# Shaping an antibody against a CdiI immunity protein

The target is a bacterial protein with a CdiI immunity domain, named for proteins that protect cells from contact-dependent growth inhibition toxins. The site spans helices and loops, mixing acidic side chains with polar and hydrophobic ones.

Target sequence: MTPVEIEDLRQFFGAYFHQDWCLDANEPDQIVQQYLSEGRSLKELTRLALLIEKYAELMDDDSALERALFSDLWCYYMPSADGLAAHAWLRHVASLLKATK

The binder is an antibody Fv, with VH and VL each numbered sequentially rather than by an antibody scheme.

Starting design: VH: QVQLQQSGPGLVKPSQTLSLTCGISGDSISITGVKWNWLRQSPSRGLEWLGRTVLESSWRNDYAVSMKSRITINPDTSRNQFSLQLNSVTPEDTAVYYCARRIYEVKGGTLILEVVWGRGTLVTVSS VL: QSVLTQPPSASGTPGQRVTISCSGSSSNIGREGVNWYQQVPGKPPKLLIYYDSRRPSGVSDRFSGSKSGTSASLAISGLQSEDEADYYCEAADPSIKELVFGGGTKLTVL

Predicted complex (target, then binder):
Amino acid sequence: MTPVEIEDLRQFFGAYFHQDWCLDANEPDQIVQQYLSEGRSLKELTRLALLIEKYAELMDDDSALERALFSDLWCYYMPSADGLAAHAWLRHVASLLKATK
Amino acid sequence: QVQLQQSGPGLVKPSQTLSLTCGISGDSISITGVKWNWLRQSPSRGLEWLGRTVLESSWRNDYAVSMKSRITINPDTSRNQFSLQLNSVTPEDTAVYYCARRIYEVKGGTLILEVVWGRGTLVTVSS
Amino acid sequence: QSVLTQPPSASGTPGQRVTISCSGSSSNIGREGVNWYQQVPGKPPKLLIYYDSRRPSGVSDRFSGSKSGTSASLAISGLQSEDEADYYCEAADPSIKELVFGGGTKLTVL
């Protein structure tokens, strides 16, 4: 993925799933809804969903993907803490972004 | 550059309502996701987070558990400010009160936490 | 009765390294990132460290932060007289849905 694509992912994961994200919401889906509530265009949402799907395909191993979410994308949410595979969570997030429009 | 201007009375009588206002310059209160906080500081209690308001699809308020029964934080979009009301004050509510703007952003290829504080307002609760 | 525990004071001489500890629990520091603030008397707090170890623009690299388990540490190297201030740690605590602070540490430069 290009540096611009990684930056776009960081704008979502780093800024919304930040170190205090549990004060903003009870569940990670509510963070996605907060992102959606901020007047995003259909084009922006579709692009982000495609970038998330592309990122998830970079690694086959769920544990490696989860570590990359934290280290590369600055995401403080850990899907495994909720019994979710990182690939499954990322596909779920992408589906939420696509479903709103 | 964002700045916060606090105003309100410095003396409040016990059992009355403490009211403070935080004016915002260099930014709009109507920007979604920005956390508009009230805090206080006293020698005996140190720094305490009181609560915040944030614009999402609508305004959402989050309050400290110890304050929920007495506190209200209100945004005022027409004046670009937000307020604190604390009911039924006692001398234990004597403190320096701060407003603060808090947001996480990704800028210049790095994760940034921005926190801008007001200058503080000493409120004394005394007869 | 701060949620996070800090020593009430610390001291050092110019040029020394000083550390300030912050002890929490699995519900806050053990799970969430730690921030540090410097407060000069008569002024509001200033952010020094966030996400355990990141520095805002304009903060000297003499300040560093670390975390292990439920404890965090602020280190100040090359101690200077202007470092004399109060220092507070902060973390989110999801179990109570609050930002929680340490009681503060008064640093004296001898």

All structures and binding outcomes here are computed, not measured, and may be mistaken. In each round, a script makes one or more swaps in the running best, which is initially the starting design.

## The VH CDR-H3 loop and its surroundings

Round 1 combines VH Gly33Asp + VH Tyr104Pro + VH Gly109Val + VL Glu98Arg. VH Tyr104 lies against target His18, Gln19 and Asp20, hydrogen bonding to Asp20. The others make glancing contact: VH Gly33 with target Glu38, VH Gly109 with Glu7 and Trp74, and VL Glu98 with Leu23.

The combination underperforms in silico and is dropped. The proline keeps only the His18 contact, and the new aspartate puts negative charge beside Glu38. Either could hurt, but their effects cannot be separated from the other swaps.

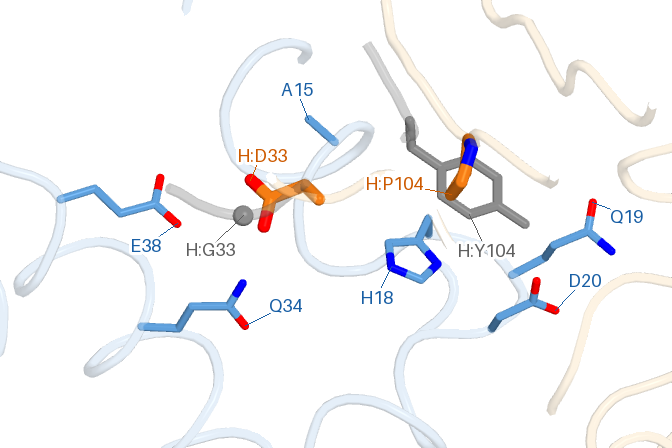
VH Tyr104Pro and VH Gly33Asp near target His18, Gln19, Asp20 and Glu38, with old side chains gray, new ones orange and target residues blue. Throughout, dashed lines are the polar contacts of just the one model drawn; the text counts only contacts that most of the models share.

Round 2 tries VH Gly108Ser, at a CDR-H3 position with no lasting target contact. The result is about level in silico, so the glycine stays. The serine grazes target Glu7, and the neighboring VH Gly109 backbone gains a hydrogen bond to that residue, apparently worth little.

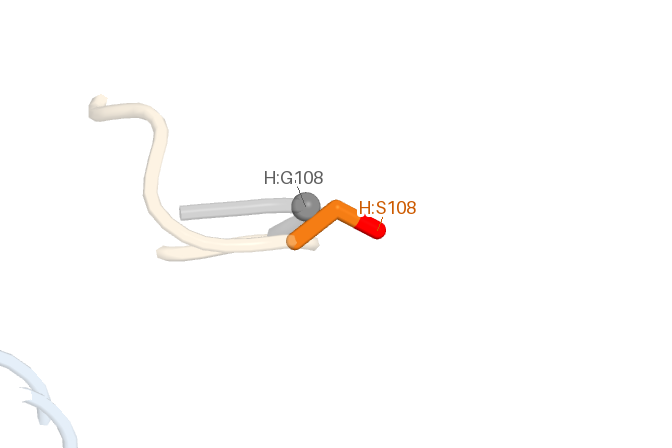
VH Gly108Ser, with no target residue near enough to be drawn.

In round 3, the swap is VH Val106Leu. The valine nestles against target Arg10, Gln11 and Trp74, and its backbone hydrogen bonds to Gln11. This design underperforms by a wide margin in silico and is discarded. It yields no reliable bound structure to inspect, but the spot may fit a compact, branched valine too closely to accept a longer side chain.

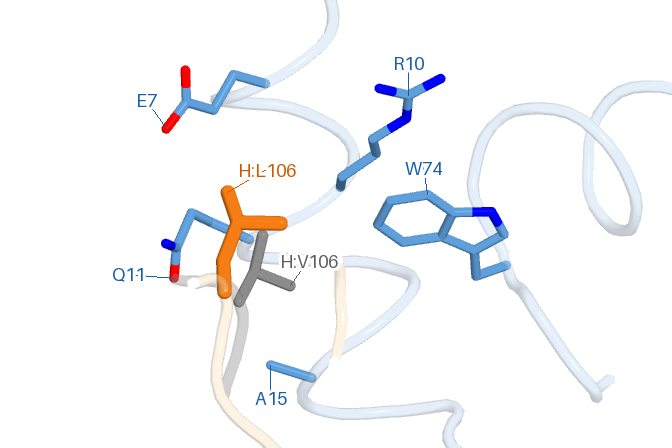
VH Val106Leu among target Arg10, Gln11, Ala15 and Trp74.

Round 4 tests VH Gly109Leu, where the glycine skims target Glu7 and Trp74. It underperforms in silico, leaving the starting design in place. The leucine only brushes Arg10 and Trp74, while the VH Gly108 backbone picks up a hydrogen bond to Glu7. Like valine earlier, leucine finds no real packing here, and the loop may need glycine's flexibility.

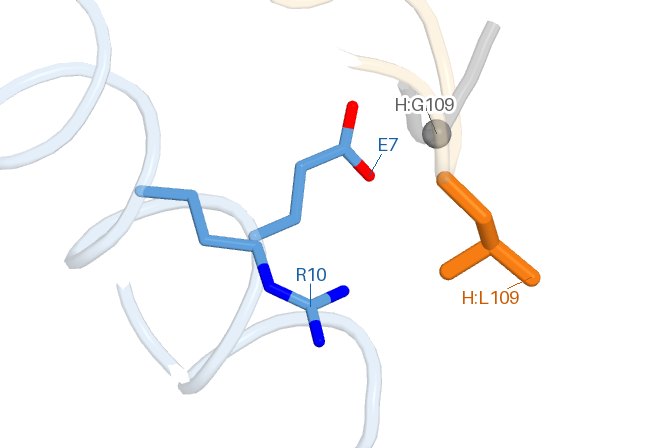
VH Gly109Leu near target Glu7 and Arg10.

## The VL loops around Gln19 and Leu23

Round 5 makes VL Glu32Thr in CDR-L1, where the glutamate lightly touches target Gln19, Cys22 and Tyr76. The swap outperforms the start in silico and becomes the running best. Threonine itself just grazes Gln19 and Tyr76, but VL Tyr51 now also packs against target Phe70 and Trp74, and VH Val106 against Gly14. Removing a negative charge near an acidic target may let these neighbors settle closer.

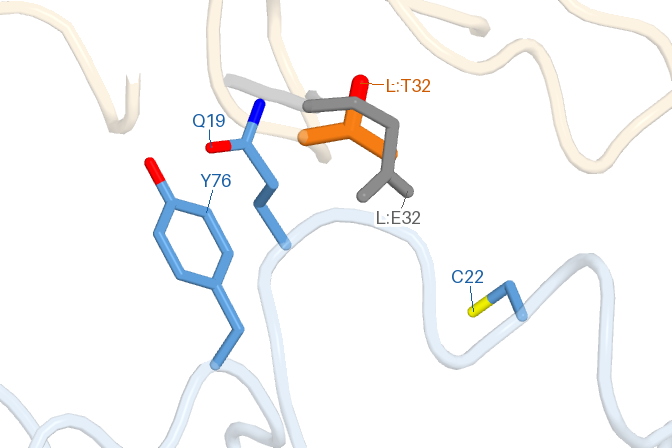
VL Glu32Thr beside target Gln19, Cys22 and Tyr76.

Round 6 brings VL Leu99Thr, at a CDR-L3 residue that rests on target Leu23. In silico, it underperforms the running best and is set aside. Threonine hardly reaches Leu23, and VH Val106 loses its Gly14 contact. The shorter side chain probably leaves this hydrophobic spot poorly covered.

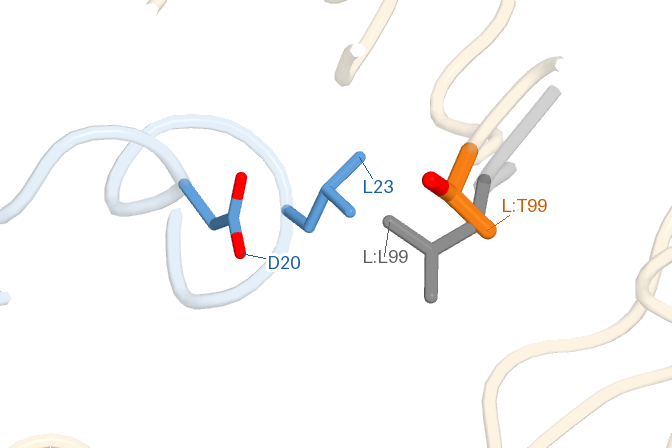
VL Leu99Thr near target Asp20 and Leu23.

Nearby, round 7 tries VL Asp93Ile, replacing a residue that only skims target Leu23. The two designs run about even in silico, and the aspartate remains. Isoleucine makes no steady contact. Around it, VL Ala92 loses its packing and VL Lys97 its hydrogen bond to target Cys22, while Lys97 gains packing on Leu23 and VL Leu99 on Asp20. These shifts seem to cancel.

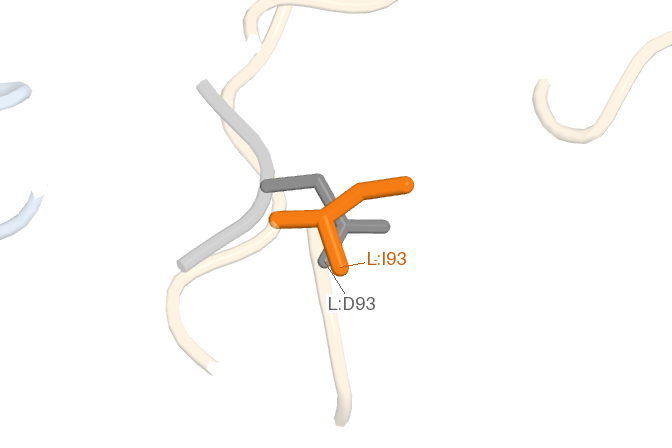
VL Asp93Ile, with no target residue close enough to show.

Round 8 is VL Gly33Lys, at a glycine whose backbone hydrogen bonds to target Gln19. It underperforms heavily in silico and is not kept. No trustworthy binding geometry emerges, so the cause is uncertain. Possibly the loop sits too close to the target here to make room for lysine.

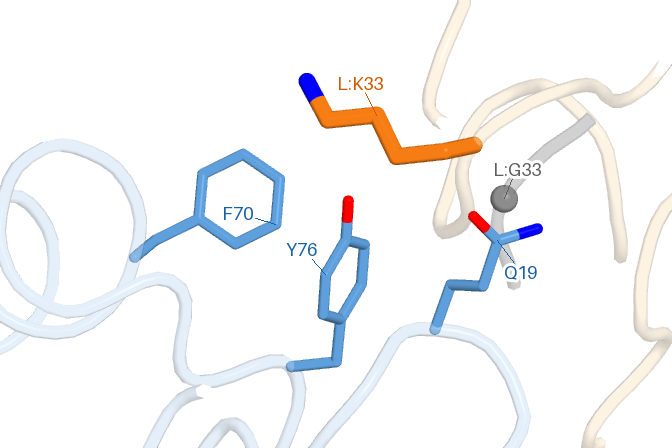
VL Gly33Lys near target Gln19, Phe70 and Tyr76.

## Across both chains, from Asp24 to Tyr76

Round 9 joins VH Arg60His + VH Leu111Ser + VL Tyr51Phe + VL Leu99Val. VH Arg60 packs on target Asp24 and hydrogen bonds to its backbone, VH Leu111 touches Trp74, and VL Leu99 covers Leu23. VL Tyr51 lies against target Gln19, Phe70, Trp74 and Tyr76, with hydrogen bonds to Gln19 and the Trp74 backbone.

The set underperforms badly in silico and goes no further. Histidine loses hold of Asp24 and valine scarcely meets Leu23, though serine still touches Trp74. Phenylalanine, lacking a hydroxyl, gives up the Trp74 hydrogen bond, and the Phe70 and Gln19 packing goes too. VH Val106 also slips away from Arg10, Gln11 and Gly14. The losses probably add up, and no single swap can be blamed.

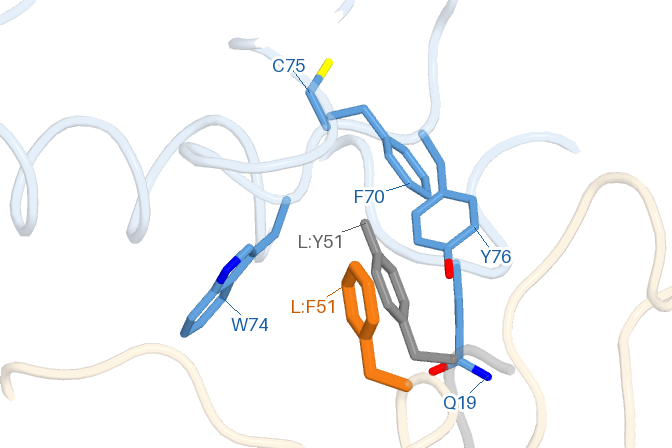
VL Tyr51Phe among target Gln19, Phe70, Trp74 and Tyr76.

Round 10 groups VH Gly33Lys + VH Glu56Gln + VL Thr32Gly + VL Pro94Arg. In the running best, VH Gly33 grazes target Gln34, VH Glu56 grazes Asp24 and Gln34, and VL Thr32 grazes Gln19 and Tyr76. VL Pro94 sits against target Cys22.

Together they outperform the running best in silico, and all four carry forward. The lysine packs on Tyr16, although near the like-charged target Arg40. The glutamine packs on Gln34 and hydrogen bonds to the Asp24 backbone, the arginine spans Trp21 and Cys22, and the glycine just skims Tyr76. Added contact and a more positive charge plausibly suit this acidic surface, but the credit belongs to the group.

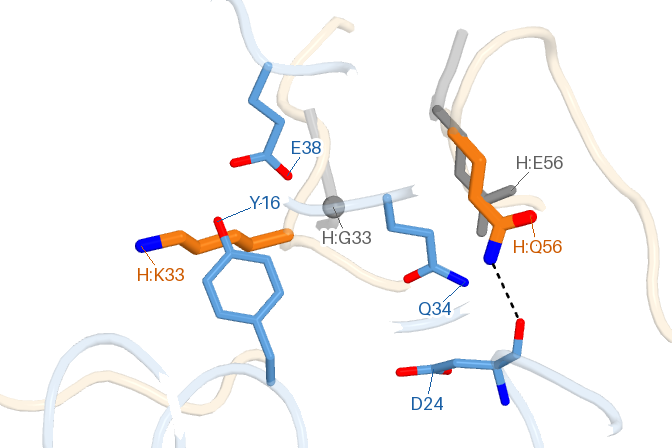
VH Glu56Gln and VH Gly33Lys near target Tyr16, Asp24, Gln34 and Glu38.

Round 11 applies VH Tyr104Thr + VL Gly32Ile + VL Glu98Phe + VL Leu99Gln. VH Tyr104 still covers target His18, Gln19 and Asp20, and VL Leu99 covers Leu23. VL Gly32 and VL Glu98 merely brush Tyr76 and Leu23, respectively.

This variant underperforms in silico and is dropped. Glutamine preserves the Leu23 packing, while isoleucine and phenylalanine make only slight contact. Threonine, like proline before it, holds His18 alone and forfeits the Asp20 hydrogen bond. That makes losing the tyrosine a reasonable suspect, though it is never tested by itself.

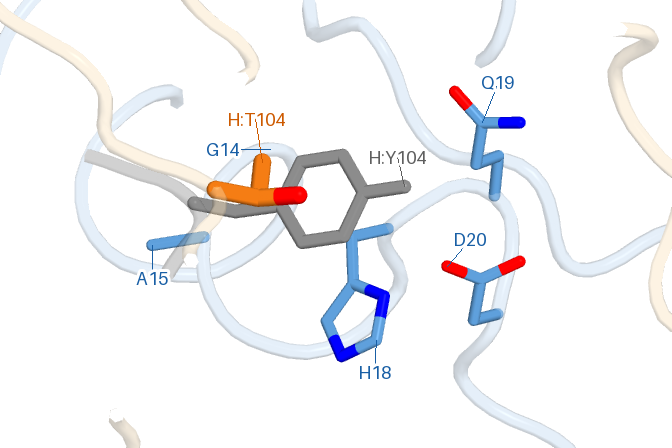
VH Tyr104Thr near target His18, Gln19 and Asp20.

Round 12 tests VL Tyr50Val, a framework position at the edge of target Gln19. Performance in silico is essentially unchanged, and the tyrosine is retained. Valine touches Gln19 just as lightly. VL Gly33 loses its hydrogen bond to Gln19 and VL Ala92 regains packing on Leu23, suggesting an even trade.

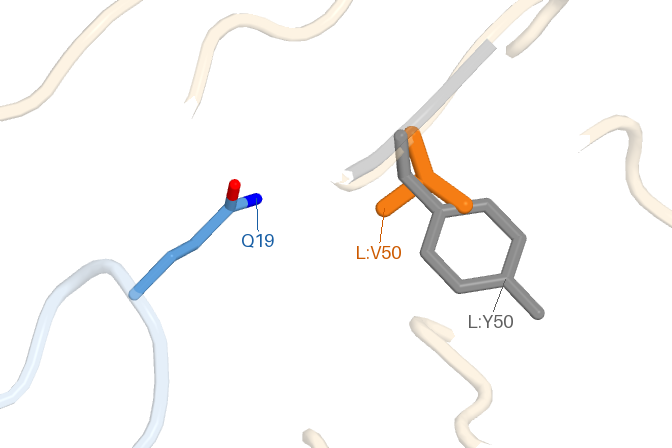
VL Tyr50Val beside target Gln19.

## The VH residues facing Asp24

Round 13 makes VH Arg52Leu in CDR-H2. The arginine forms a salt bridge with target Asp24, packs against Leu23 and hydrogen bonds to the Leu23 backbone. Leucine underperforms in silico, so arginine stays. The new side chain has no stable contact, and hydrogen bonds from VH Thr32, Gln56 and Arg60 to the target also disappear. Arginine's reach and charge seem to help position its neighbors.

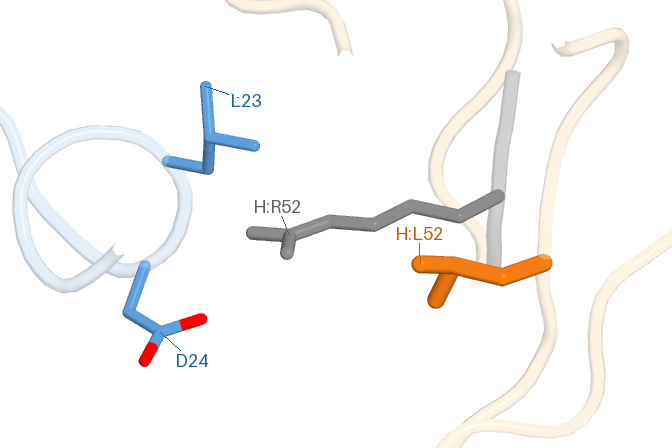
VH Arg52Leu facing target Leu23 and Asp24.

Round 14 tries VH Arg52Tyr against the same contacts with target Leu23 and Asp24. It too underperforms in silico and is discarded. Tyrosine only grazes both residues, and the same neighboring hydrogen bonds vanish, although VH Lys33 gains a salt bridge to target Glu38. Bulk and a hydroxyl apparently cannot stand in for arginine's charged tip.

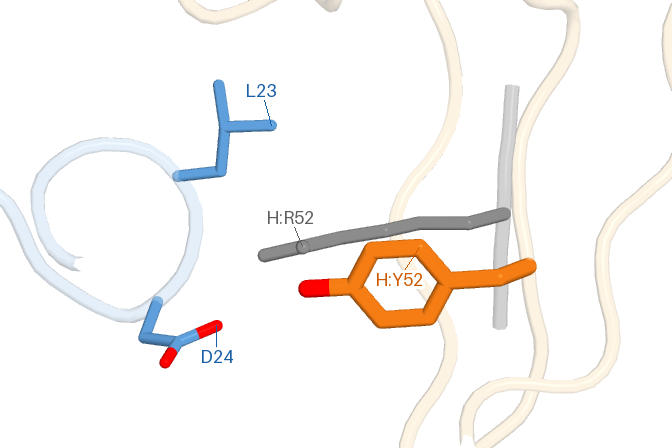
VH Arg52Tyr facing target Leu23 and Asp24.

Round 15 is VH Lys35Arg in CDR-H1, where the lysine forms a salt bridge with target Asp24. Arginine outperforms it in silico and is carried forward. It keeps that bridge and adds a hydrogen bond to target His18, probably because its broad guanidinium group can serve both partners. Elsewhere, VH Lys33 bonds to target Tyr16 and Glu38, and VL Arg94 pairs with Glu27. These gains appear to outweigh a few lost contacts, including VH Tyr104's packing on Gln19.

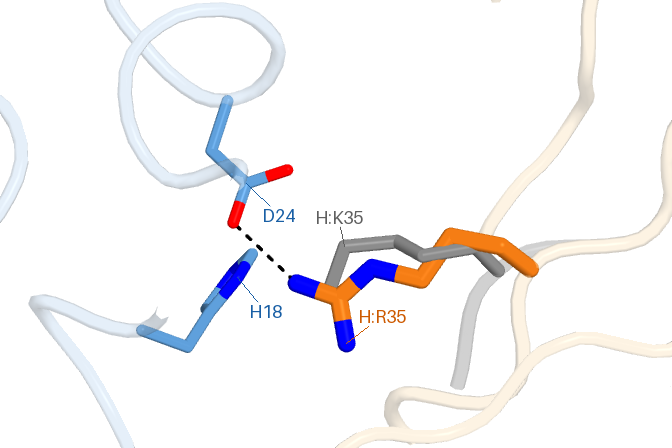
VH Lys35Arg with target His18 and Asp24.

## The whole interface

The round 15 design is the overall best, and it outperforms the start by a wide margin in silico, with a confidently modelled interface. Its net swaps are VH Gly33Lys + VH Lys35Arg + VH Glu56Gln + VL Glu32Gly + VL Pro94Arg.

Final design: VH: QVQLQQSGPGLVKPSQTLSLTCGISGDSISITKVRWNWLRQSPSRGLEWLGRTVLQSSWRNDYAVSMKSRITINPDTSRNQFSLQLNSVTPEDTAVYYCARRIYEVKGGTLILEVVWGRGTLVTVSS VL: QSVLTQPPSASGTPGQRVTISCSGSSSNIGRGGVNWYQQVPGKPPKLLIYYDSRRPSGVSDRFSGSKSGTSASLAISGLQSEDEADYYCEAADRSIKELVFGGGTKLTVL

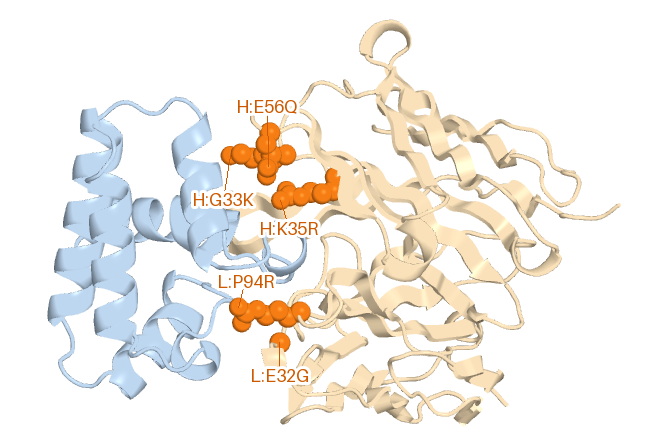
The final complex, with the target pale blue, the binder pale orange and side chains that differ from the start as orange spheres.

The predictions favor positive charge aimed at the target's acidic residues. Arginines at VH 35 and 52 meet Asp24, supported by VH Arg60 at its backbone, while VH Arg102 pairs with Asp20. VH Lys33 reaches Glu38, and VL Arg94 reaches Glu27 and Asp82, though these two swaps are only tested within a group. Polar contacts extend the grip, from VH Gln56 to target Gln34, VL Asn35 to Gln19, and VL Lys97 to the Cys22 to Asn26 stretch.

They also favor closely fitted side chains: valine at VH 106 against target Gln11 and Trp74, and leucine at VL 99 over Leu23. Tyrosines at VH 104 and VL 51, which both pack and hydrogen bond around target His18 to Asp20, look worth keeping, on evidence from grouped swaps.

The changes to avoid, by these predictions, are enlarging VH Val106, replacing VL Gly33 or VH Gly109 with bulky residues, shortening VL Leu99, removing the charge at VH 52, and restoring glutamate at VL 32.